User: A lysine on one of the target's helices sits among tyrosine and leucine side chains of my antibody Fv. The target is the transcription regulator PadR N-terminal domain-containing protein from Formimonas warabiya.

Target: MKQSKCACEGAYLDKFIRPSILLELYDQELNGLQLLKHVNQGTMSRYGKLDPTGFYRMLKNMEETGYISSHWKITQKEKPVKVYSITNKGTACLKTWEHTLGQYIKDIGELLAHIIEKTK

Starting Fv: VH: QVQLQQSGAELAKPGASVNLSCKASGYTDTVHYDHWVKQRPGQGLEWIGYILPDTGVTSYNQQFKDKATLTADKSSSTAYMQLSRLTYEDSSVYYCARQDYYPLKKYNGMDVWGTGTTVTVSS VL: DVLMTQIPLSLPVSLGDQASISCRSSQNELFEIFSKVLEWYLQKPGQSPKLLIYKLSNRFSGVPDRFSGSGSGTDFTLKISRVEAEDLGVYYCFQKFFNEYTFGSGTKLEIK

Folding the sequences together gives this model.
């Protein structure tokens, strides 16, 4: 995964991974590999892709704090896979992110407008 | 099946405050928004705001930002709205409505409504 | 801020008529998702409002298939293919725009 070399190219804009995980799990249950793939194909992926080690550490933390849960699912080939689901706490967190992002978009829009105005 | 029970009619003087409540019965373990809606006699519906009881997050219609304060007590499944500095234009029916969010299901809108609380402001 | 205008304000009909109710948002839609989550509500005389349509065109549970919702951008329509007596009342559109919601002005469906 290649990070931006400086902040002005979008370094440090990769902080929305946690709400992206909750979003992917809102309408489906996914194993860790599927979830990593979906998050890395999402809208925020332009600012960097997650490595697997950091991603699974984040999933462990989110499960320990109650935002997601997991269970083992036996497939046709009898190899169990660990499947993740969003919890009620995770759903409330996702809806709170919706509120927060709604305000953030307005704030970022004002910042952009001020830059344009001052540099015209 | 969830039902919303609203507190009884309020009679208040100009400048006073009133507190309205909306209690859910038949509760399921769901994440939801509690919405509040105003309707003046013979008039249309006005959205006041919502609260997410799980986290306390609120959003308000700008016209009601300094008029209404929304709170919730998750343990009693009750949402509250305080109306402050009442004027004659605050005389209305006030509805609460619930918007549930179910993981793995489609969004359904405000599918459960209370029967309304009438507030009358007179001297 | 956001204004939702409904046309007509009053719609007199005979039972069995087709009815069409329009709703227009004053917002210049920057994000199409808010058009796709438009809702419709019916308030019968003396009753609380009830949900008819969610996500622009999906009928809520128990709503007859004579009701249909459509629209895009800032223009939305609710159609009733054959009006029945139980359909009389005031219809409201309801739009989400970020963290705020707005009801339309209302359309009263009544007998001629």
């Amino acid at each position: 995964m290649k990070q931006s070399k400086c902040a002005c190219e979008g370094a440090y804009l990769d902080k929305f991974i946690r709400p992206s995980i909750l979003l992917e799990l809102y309408d489906q249950e996914l194993n860790g590999l599927q979830l990593l793939k979906h998050v890395n194909q999402g809208t925020m992926s332009r600012y960097g892709k997650l490595d697997p080690t950091g991603f699974y550490r984040m999933l462990k933390n989110m499960e320990e704090t109650g935002y997601i849960s997991s269970h083992w699912k036996i497939t046709q080939k009898e190899k169990p896979v660990k499947v993740y689901s969003i919890t009620n706490k995770g759903t409330a967190c996702l809806k709170t992110w919706e509120h927060t992002l709604g305000q953030y978009i307005k704030d970022i829009g004002e910042l952009l407008a001020h830059i344009i105005e001052k540099t015209k | 099946q969830v039902q919303l029970q609203q507190s009884g009619a309020e009679l208040a003087k100009p400048g006073a405050s009133v507190n309205l409540s909306c209690k859910a019965s038949g509760y399921t373990d769901t994440v939801h928004y509690d919405h509040w809606v105003k309707q003046r006699p013979g008039q249309g519906l006005e959205w006041i705001g919502y609260i997410l009881p799980d986290t306390g997050v609120t959003s308000y219609n700008q016209q009601f930002k300094d008029k209404a304060t929304l709170t919730a007590d998750k343990s009693s499944s009750t949402a509250y709205m305080q109306l402050s500095r009442l004027t004659y234009e605050d005389s209305s029916v006030y509805y609460c409505a619930r918007q549930d969010y179910y993981p793995l299901k489609k969004y359904n809108g405000m599918d459960v409504w209370g029967t309304g609380t009438t507030v009358t402001v007179s001297s | 801020d956001v204004l939702m205008t409904q046309i007509p304000l009053s719609l007199p009909v005979s039972l069995g008529d087709q009815a069409s109710i329009s709703c227009r948002s004053s917002q210049n839609e920057l994000f199409e998702i808010f058009s796709k989550v438009l809702e419709w509500y019916l308030q019968k005389p003396g009753q609380s409002p009830k949900l008819l349509i969610y996500k622009l065109s999906n009928r809520f549970s128990g709503v007859p298939d004579r009701f249909s919702g459509s629209g895009s951008g800032t223009d939305f329509t609710l159609k009733i293919s054959r009006v029945e007596a139980e359909d009389l009342g005031v219809y409201y559109c309801f739009q989400k725009f970020f963290n705020e919601y707005t009801f339309g002005s209302g359309t009263k469906l009544e007998i001629k």

How should I read the mutants?

Expert: All structures and binding effects here are computed predictions, not experimental observations. Your lysine is Lys95. Target residues have no prefix, while H: and L: mark the antibody's heavy and light chains, each numbered sequentially. Every mutant is made from and compared with the template, the best design so far.

User: What does swapping H: leucine 52 to threonine do?

Expert: H:Leu52, in CDR-H2, rests against Lys95. The swap is strongly disfavored by the calculation, and no reliable pose emerges. Threonine may be too short and polar to cover the lysine's hydrocarbon stem.

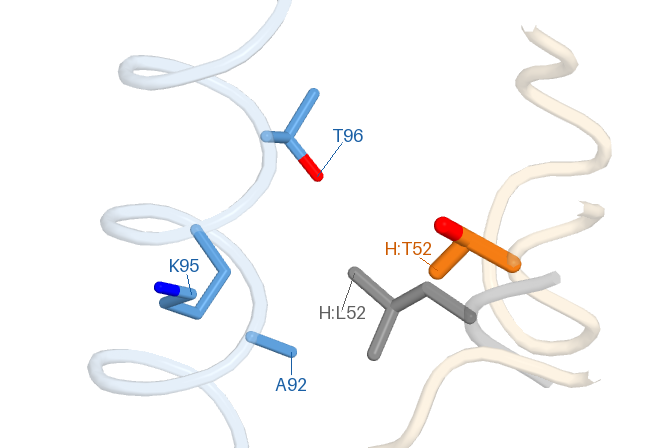
H: leucine 52 to threonine near Ala92, Lys95 and Thr96, with the old side chain gray, the new one orange and target residues blue. Here and below, any dashes link polar atoms that lie close in one sampled model; the text counts only contacts that most of the models share.

User: And H: tyrosine 102 to asparagine?

Expert: This CDR-H3 residue hydrogen-bonds to Tyr26 through its backbone. The mutant is predicted to be deleterious. Asparagine only grazes Tyr26, although H:Pro103 gains packing there and H:Tyr50 bonds to His99. The side chain probably influences how the loop presents its backbone.

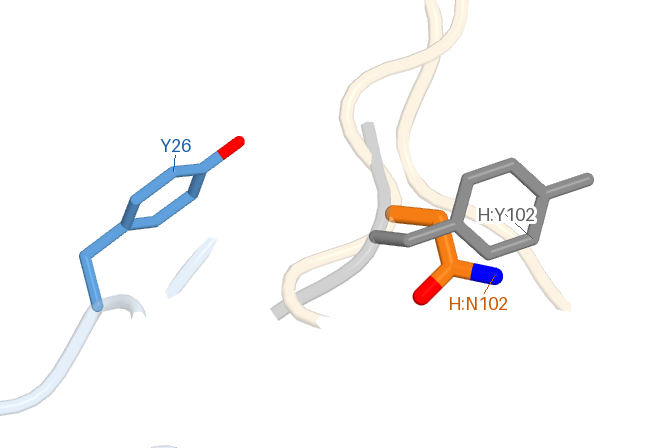
H: tyrosine 102 to asparagine beside Tyr26.

User: What about its neighbor, H: proline 103 to arginine?

Expert: H:Pro103 lies against Ile86, on a target strand. The calculation disfavors the swap. Arginine keeps that contact and adds a hydrogen bond to the Ile86 backbone, while L:Asn99 shifts its bond from the backbone of His99 to the side chain. Losing proline's rigidity may cost more than the new bond returns.

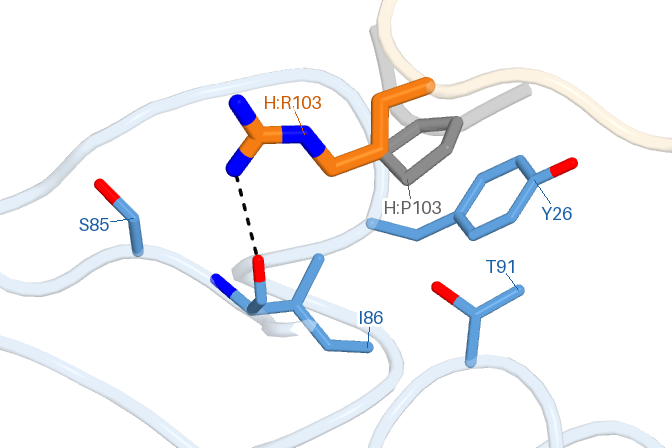
H: proline 103 to arginine with Tyr26, Ile86 and Thr91.

User: Suppose H: valine 57 to asparagine comes with L: asparagine 99 to serine.

Expert: H:Val57, in CDR-H2, touches His99. L:Asn99, in CDR-L3, bonds to that histidine's backbone and packs against it and Gly102. Together the swaps are predicted to be strongly deleterious, leaving the pose uncertain. Both could loosen the fit around His99, but their effects cannot be separated.

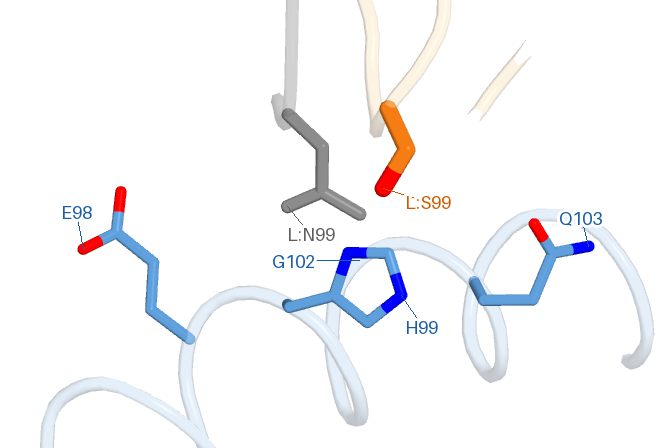
L: asparagine 99 to serine near His99 and Gly102.

User: How does H: tyrosine 101 to histidine fare?

Expert: H:Tyr101, in CDR-H3, leans on Lys95. This mutant is disfavored by the calculation. It has no dependable pose, so contacts cannot explain the result.

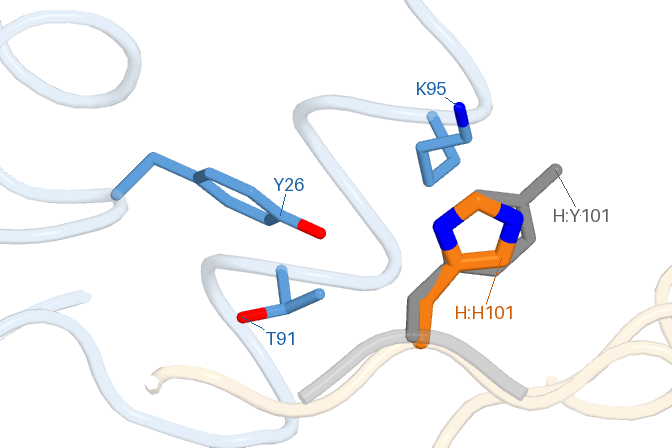
H: tyrosine 101 to histidine among Tyr26, Thr91 and Lys95.

User: What about H: tyrosine 33 to phenylalanine plus H: tyrosine 101 to tryptophan?

Expert: Both tyrosines contact Lys95, and H:Tyr33, in CDR-H1, also bonds to its backbone. The pair is predicted to be deleterious, with no clear placement on the target. Either the missing hydroxyl or tryptophan's bulk could be responsible.

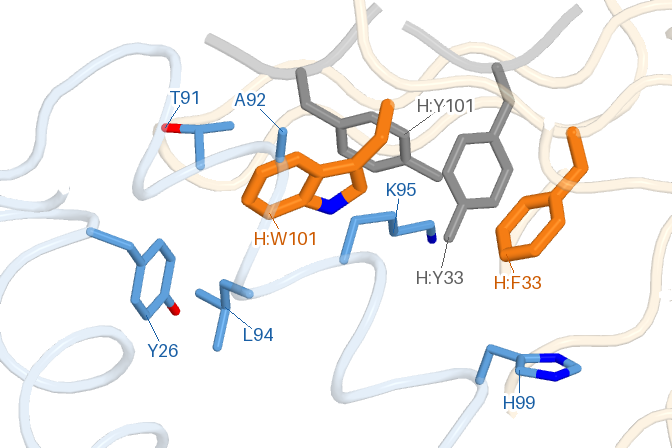
H: tyrosine 33 to phenylalanine and H: tyrosine 101 to tryptophan near Tyr26 and Lys95.

User: And H: tyrosine 101 to threonine with L: lysine 96 to arginine?

Expert: The tyrosine packs against Lys95, while L:Lys96, in CDR-L3, forms a salt bridge with Glu98. The calculation disfavors this combination and leaves its pose unresolved. Arginine preserves the charge, which casts suspicion on the lost ring, though neither swap is isolated.

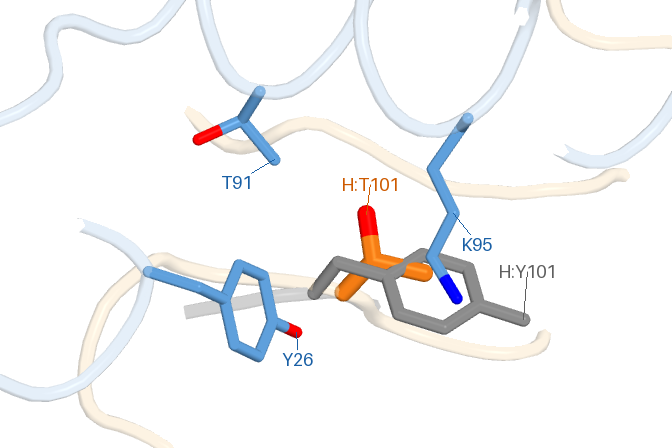
H: tyrosine 101 to threonine with Tyr26, Thr91 and Lys95.

User: What happens with H: serine 59 to threonine and L: phenylalanine 98 to arginine?

Expert: H:Ser59, in CDR-H2, just brushes His99, and L:Phe98, in CDR-L3, sits against Ile105. The predicted effect is strongly deleterious, without a trustworthy pose. Putting a charge against nonpolar Ile105 is a plausible cause, although the threonine may contribute.

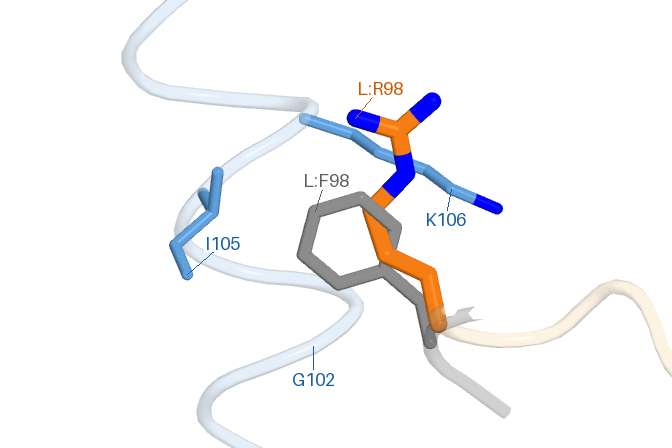
L: phenylalanine 98 to arginine, overlaid on the template's pose near Gly102, Ile105 and Lys106.

User: How about H: valine 31 to tyrosine?

Expert: H:Val31, in CDR-H1, nestles against Asn88, Thr91 and Ala92. Tyrosine is heavily disfavored by the calculation, and no convincing complex results. Its large ring probably cannot fit so close to the helix.

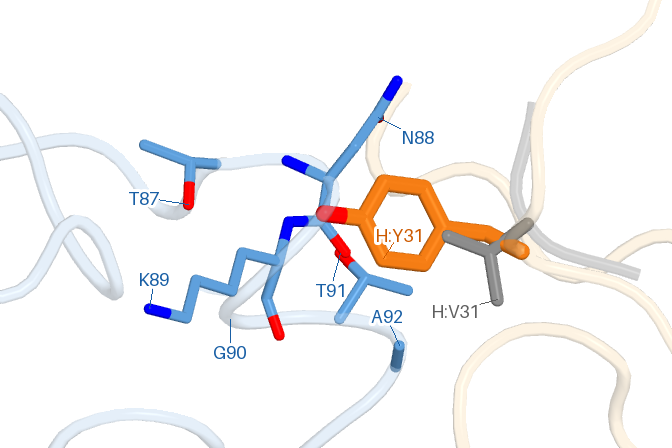
H: valine 31 to tyrosine, overlaid on the template's pose near Asn88, Thr91 and Ala92.

User: What comes of H: leucine 104 to phenylalanine together with H: tyrosine 107 to glutamate?

Expert: Both are in CDR-H3. H:Leu104 makes a backbone-to-backbone hydrogen bond with Tyr26 and lies along Asp27 and Gln28 in a target loop, while H:Tyr107 has no lasting contact with the target. The mutant is favored by the calculation, so both swaps enter the template. Phenylalanine still covers Asp27 and Gln28, though the backbone bond is not seen, and the glutamate finds no steady partner. The contacts therefore do not explain the gain. A flat ring may suit the loop's surface, or the glutamate may act indirectly, and neither can take the credit alone.

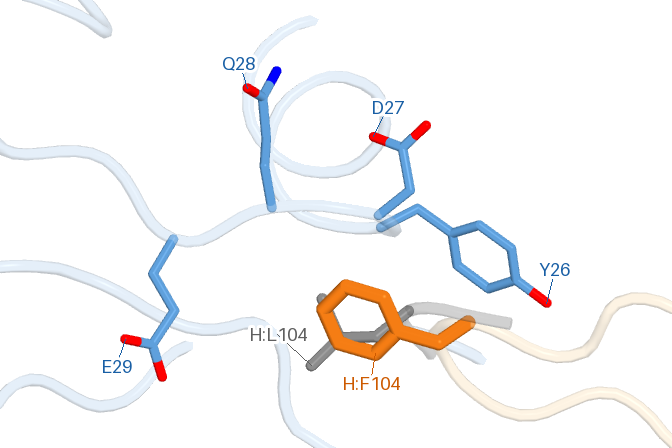
H: leucine 104 to phenylalanine beside Tyr26, Asp27, Gln28 and Glu29.

User: And H: valine 31 to isoleucine, with H: aspartate 29 to tyrosine?

Expert: Beside the valine's patch of Asn88, Thr91 and Ala92, the backbone of H:Asp29 bonds to Asn88. This mutant is predicted to be strongly deleterious, and its placement is unreliable. Even one extra carbon might crowd the patch, or the new tyrosine might reshape CDR-H1.

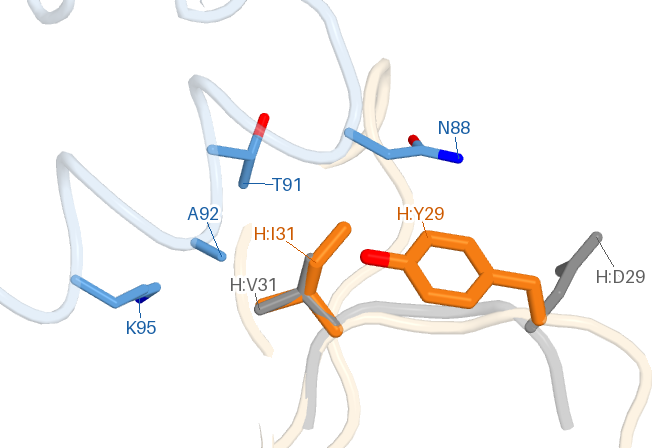
H: valine 31 to isoleucine and H: aspartate 29 to tyrosine near Asn88, Thr91 and Ala92.

User: What if H: aspartate 54 to proline accompanies L: asparagine 99 to serine?

Expert: H:Asp54, in CDR-H2, touches Ala92, and L:Asn99 rests on His99 while bonding to its backbone. The calculation strongly disfavors the pair and settles on no firm pose. Proline could distort the heavy-chain loop, and serine may be too short to reach the histidine's backbone. The serine also appears in the earlier, similarly disfavored pairing with H: valine 57 to asparagine, which makes it a suspect without proving the case.

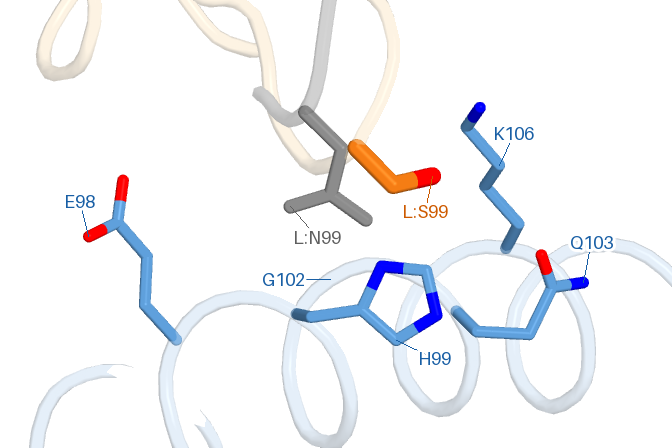
L: asparagine 99 to serine with Glu98, His99, Gly102 and Gln103.

User: How does H: tyrosine 33 to threonine do alongside L: phenylalanine 98 to leucine?

Expert: In the current template H:Tyr33 lies against Lys95, and L:Phe98 against Ile105. The combination is predicted to be beneficial and becomes the template. Threonine keeps the Lys95 contact, and leucine touches Gly102 as well as Ile105. Elsewhere, H:Tyr101 and L:Tyr101 each gain a hydrogen bond to Lys95, and L:Glu100 forms a salt bridge with Lys106, while the bridge between L:Lys96 and Glu98 disappears. Trimming two aromatic rings may let neighboring residues settle more closely onto the target, although the share of each swap is unknown.

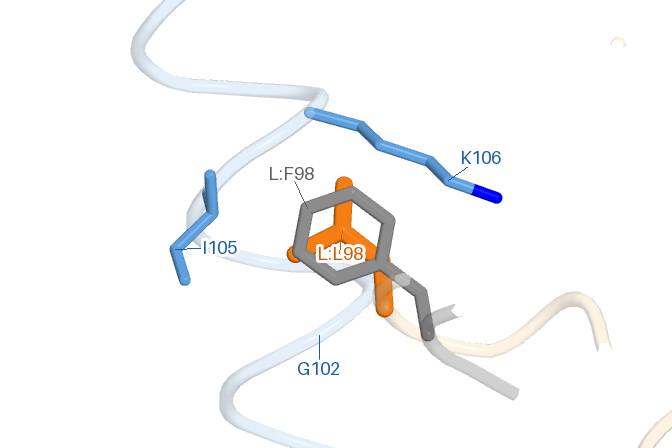
L: phenylalanine 98 to leucine near Gly102, Ile105 and Lys106.

User: What about H: leucine 52 to glutamate with L: glutamate 100 to phenylalanine?

Expert: H:Leu52 still rests against Lys95, and L:Glu100, in CDR-L3, makes that salt bridge with Lys106. These swaps are heavily disfavored by the calculation. The new glutamate keeps the Lys95 contact and hydrogen-bonds to Thr96. Phenylalanine lies against Lys106 but cannot pair with its charge, and H:Asp29 loses its backbone bond to Asn88. Since threonine alone at H:52 is also strongly disfavored, that position probably prefers a nonpolar side chain, though the light-chain swap may add to the cost here.

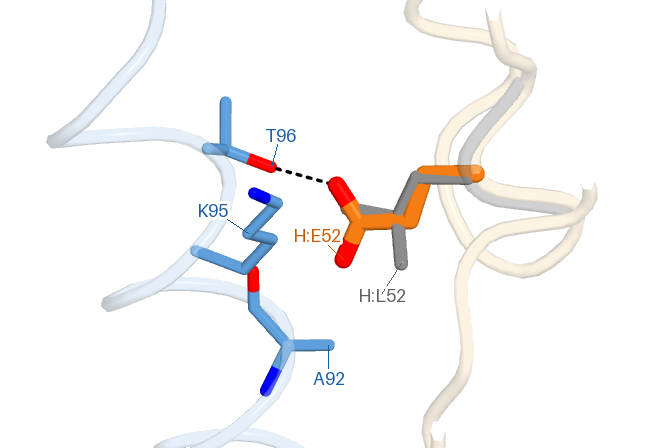
H: leucine 52 to glutamate among Ala92, Lys95 and Thr96.

User: And H: tyrosine 102 to isoleucine?

Expert: In this template H:Tyr102 makes only a glancing contact with Tyr26. The calculation favors the swap, and it joins the template. With isoleucine, the backbone hydrogen bond to Tyr26 seen in the starting design returns, although L:Glu100 loses its bridge to Lys106. Isoleucine branches close to the backbone and restricts its motion, which may hold the loop in a shape suited to that bond. Asparagine, which loses the bond at this position, allows the backbone more freedom.

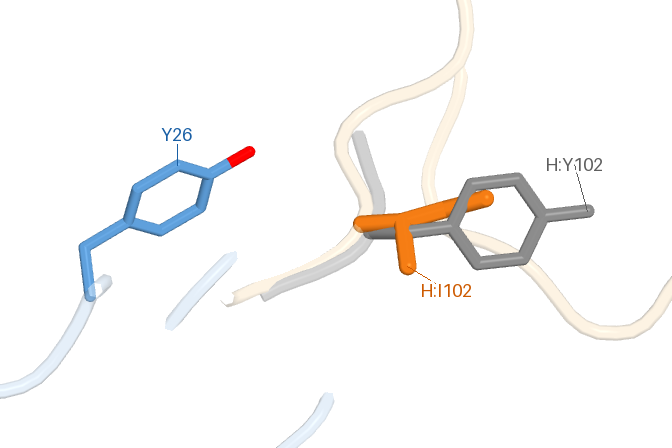
H: tyrosine 102 to isoleucine beside Tyr26.

User: What happens when H: tyrosine 101 to histidine is paired with L: lysine 96 to histidine?

Expert: H:Tyr101 now both packs against Lys95 and hydrogen-bonds to it, whereas L:Lys96 has no persistent target contact. The mutant is predicted to be roughly neutral, so the template stays as it is. H:His101 keeps the packing without the bond, L:His96 touches Glu98, and L:Glu100 regains its bridge to Lys106. Those gains may offset the loss. The heavy-chain swap alone is disfavored in the starting design, so either its partner or the changed template could account for the difference.

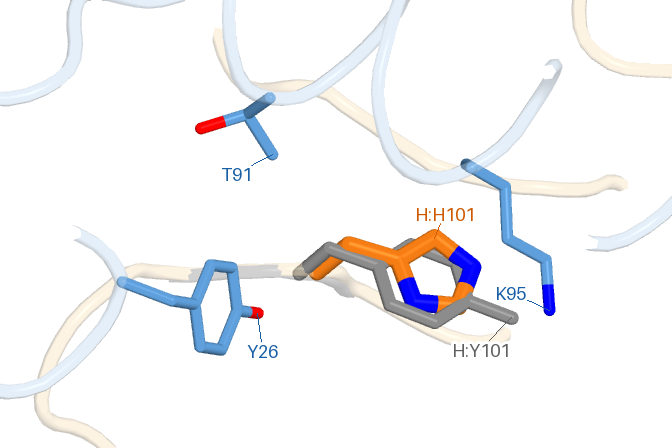
H: tyrosine 101 to histidine with Tyr26, Thr91 and Lys95.

User: Which design comes out best overall?

Expert: It is the current template, which the calculation strongly favors over the start and places on the target with confidence. It carries H: tyrosine 33 to threonine, H: tyrosine 102 to isoleucine, H: leucine 104 to phenylalanine, H: tyrosine 107 to glutamate and L: phenylalanine 98 to leucine.

Final Fv: VH: QVQLQQSGAELAKPGASVNLSCKASGYTDTVHTDHWVKQRPGQGLEWIGYILPDTGVTSYNQQFKDKATLTADKSSSTAYMQLSRLTYEDSSVYYCARQDYIPFKKENGMDVWGTGTTVTVSS VL: DVLMTQIPLSLPVSLGDQASISCRSSQNELFEIFSKVLEWYLQKPGQSPKLLIYKLSNRFSGVPDRFSGSGSGTDFTLKISRVEAEDLGVYYCFQKFLNEYTFGSGTKLEIK

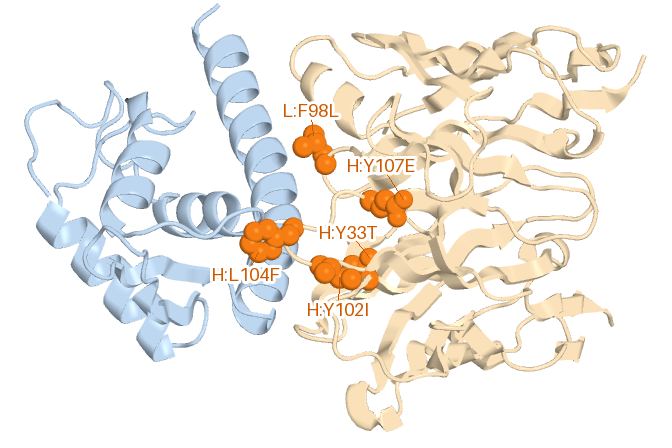
The whole final complex, with the target pale blue, the binder pale orange and side chains that differ from the start as orange spheres.

User: So what does this target want from a binder?

Expert: The predictions favor surrounding Lys95 with a nonpolar leucine at H:52, a compact threonine at H:33 and a tyrosine at H:101 that both packs and hydrogen-bonds. Nearby, small H:Val31 fits against Asn88, Thr91 and Ala92, H:Thr55 bonds to Thr96, and H:Val57 covers Thr96 and His99. Farther along, they favor keeping L:Asn99 bonded to the backbone of His99 and placing a hydrophobic residue such as L:Leu98 against Ile105.

At Tyr26, the favored designs rely on the shape of CDR-H3. In the final model H:Ile102 and H:Phe104 both bond to that residue through their backbones, rigid H:Pro103 sits against Tyr26 and Ile86, and the phenylalanine covers Asp27 and Gln28.

The predictions argue against bulk at H:31, polar side chains at H:52, asparagine at H:102 and arginine at H:103. Arginine at L:98 and serine at L:99 also look risky, though that evidence comes only from paired swaps. Salt bridges seem less important than a close fit, since two of the favored mutants each give one up.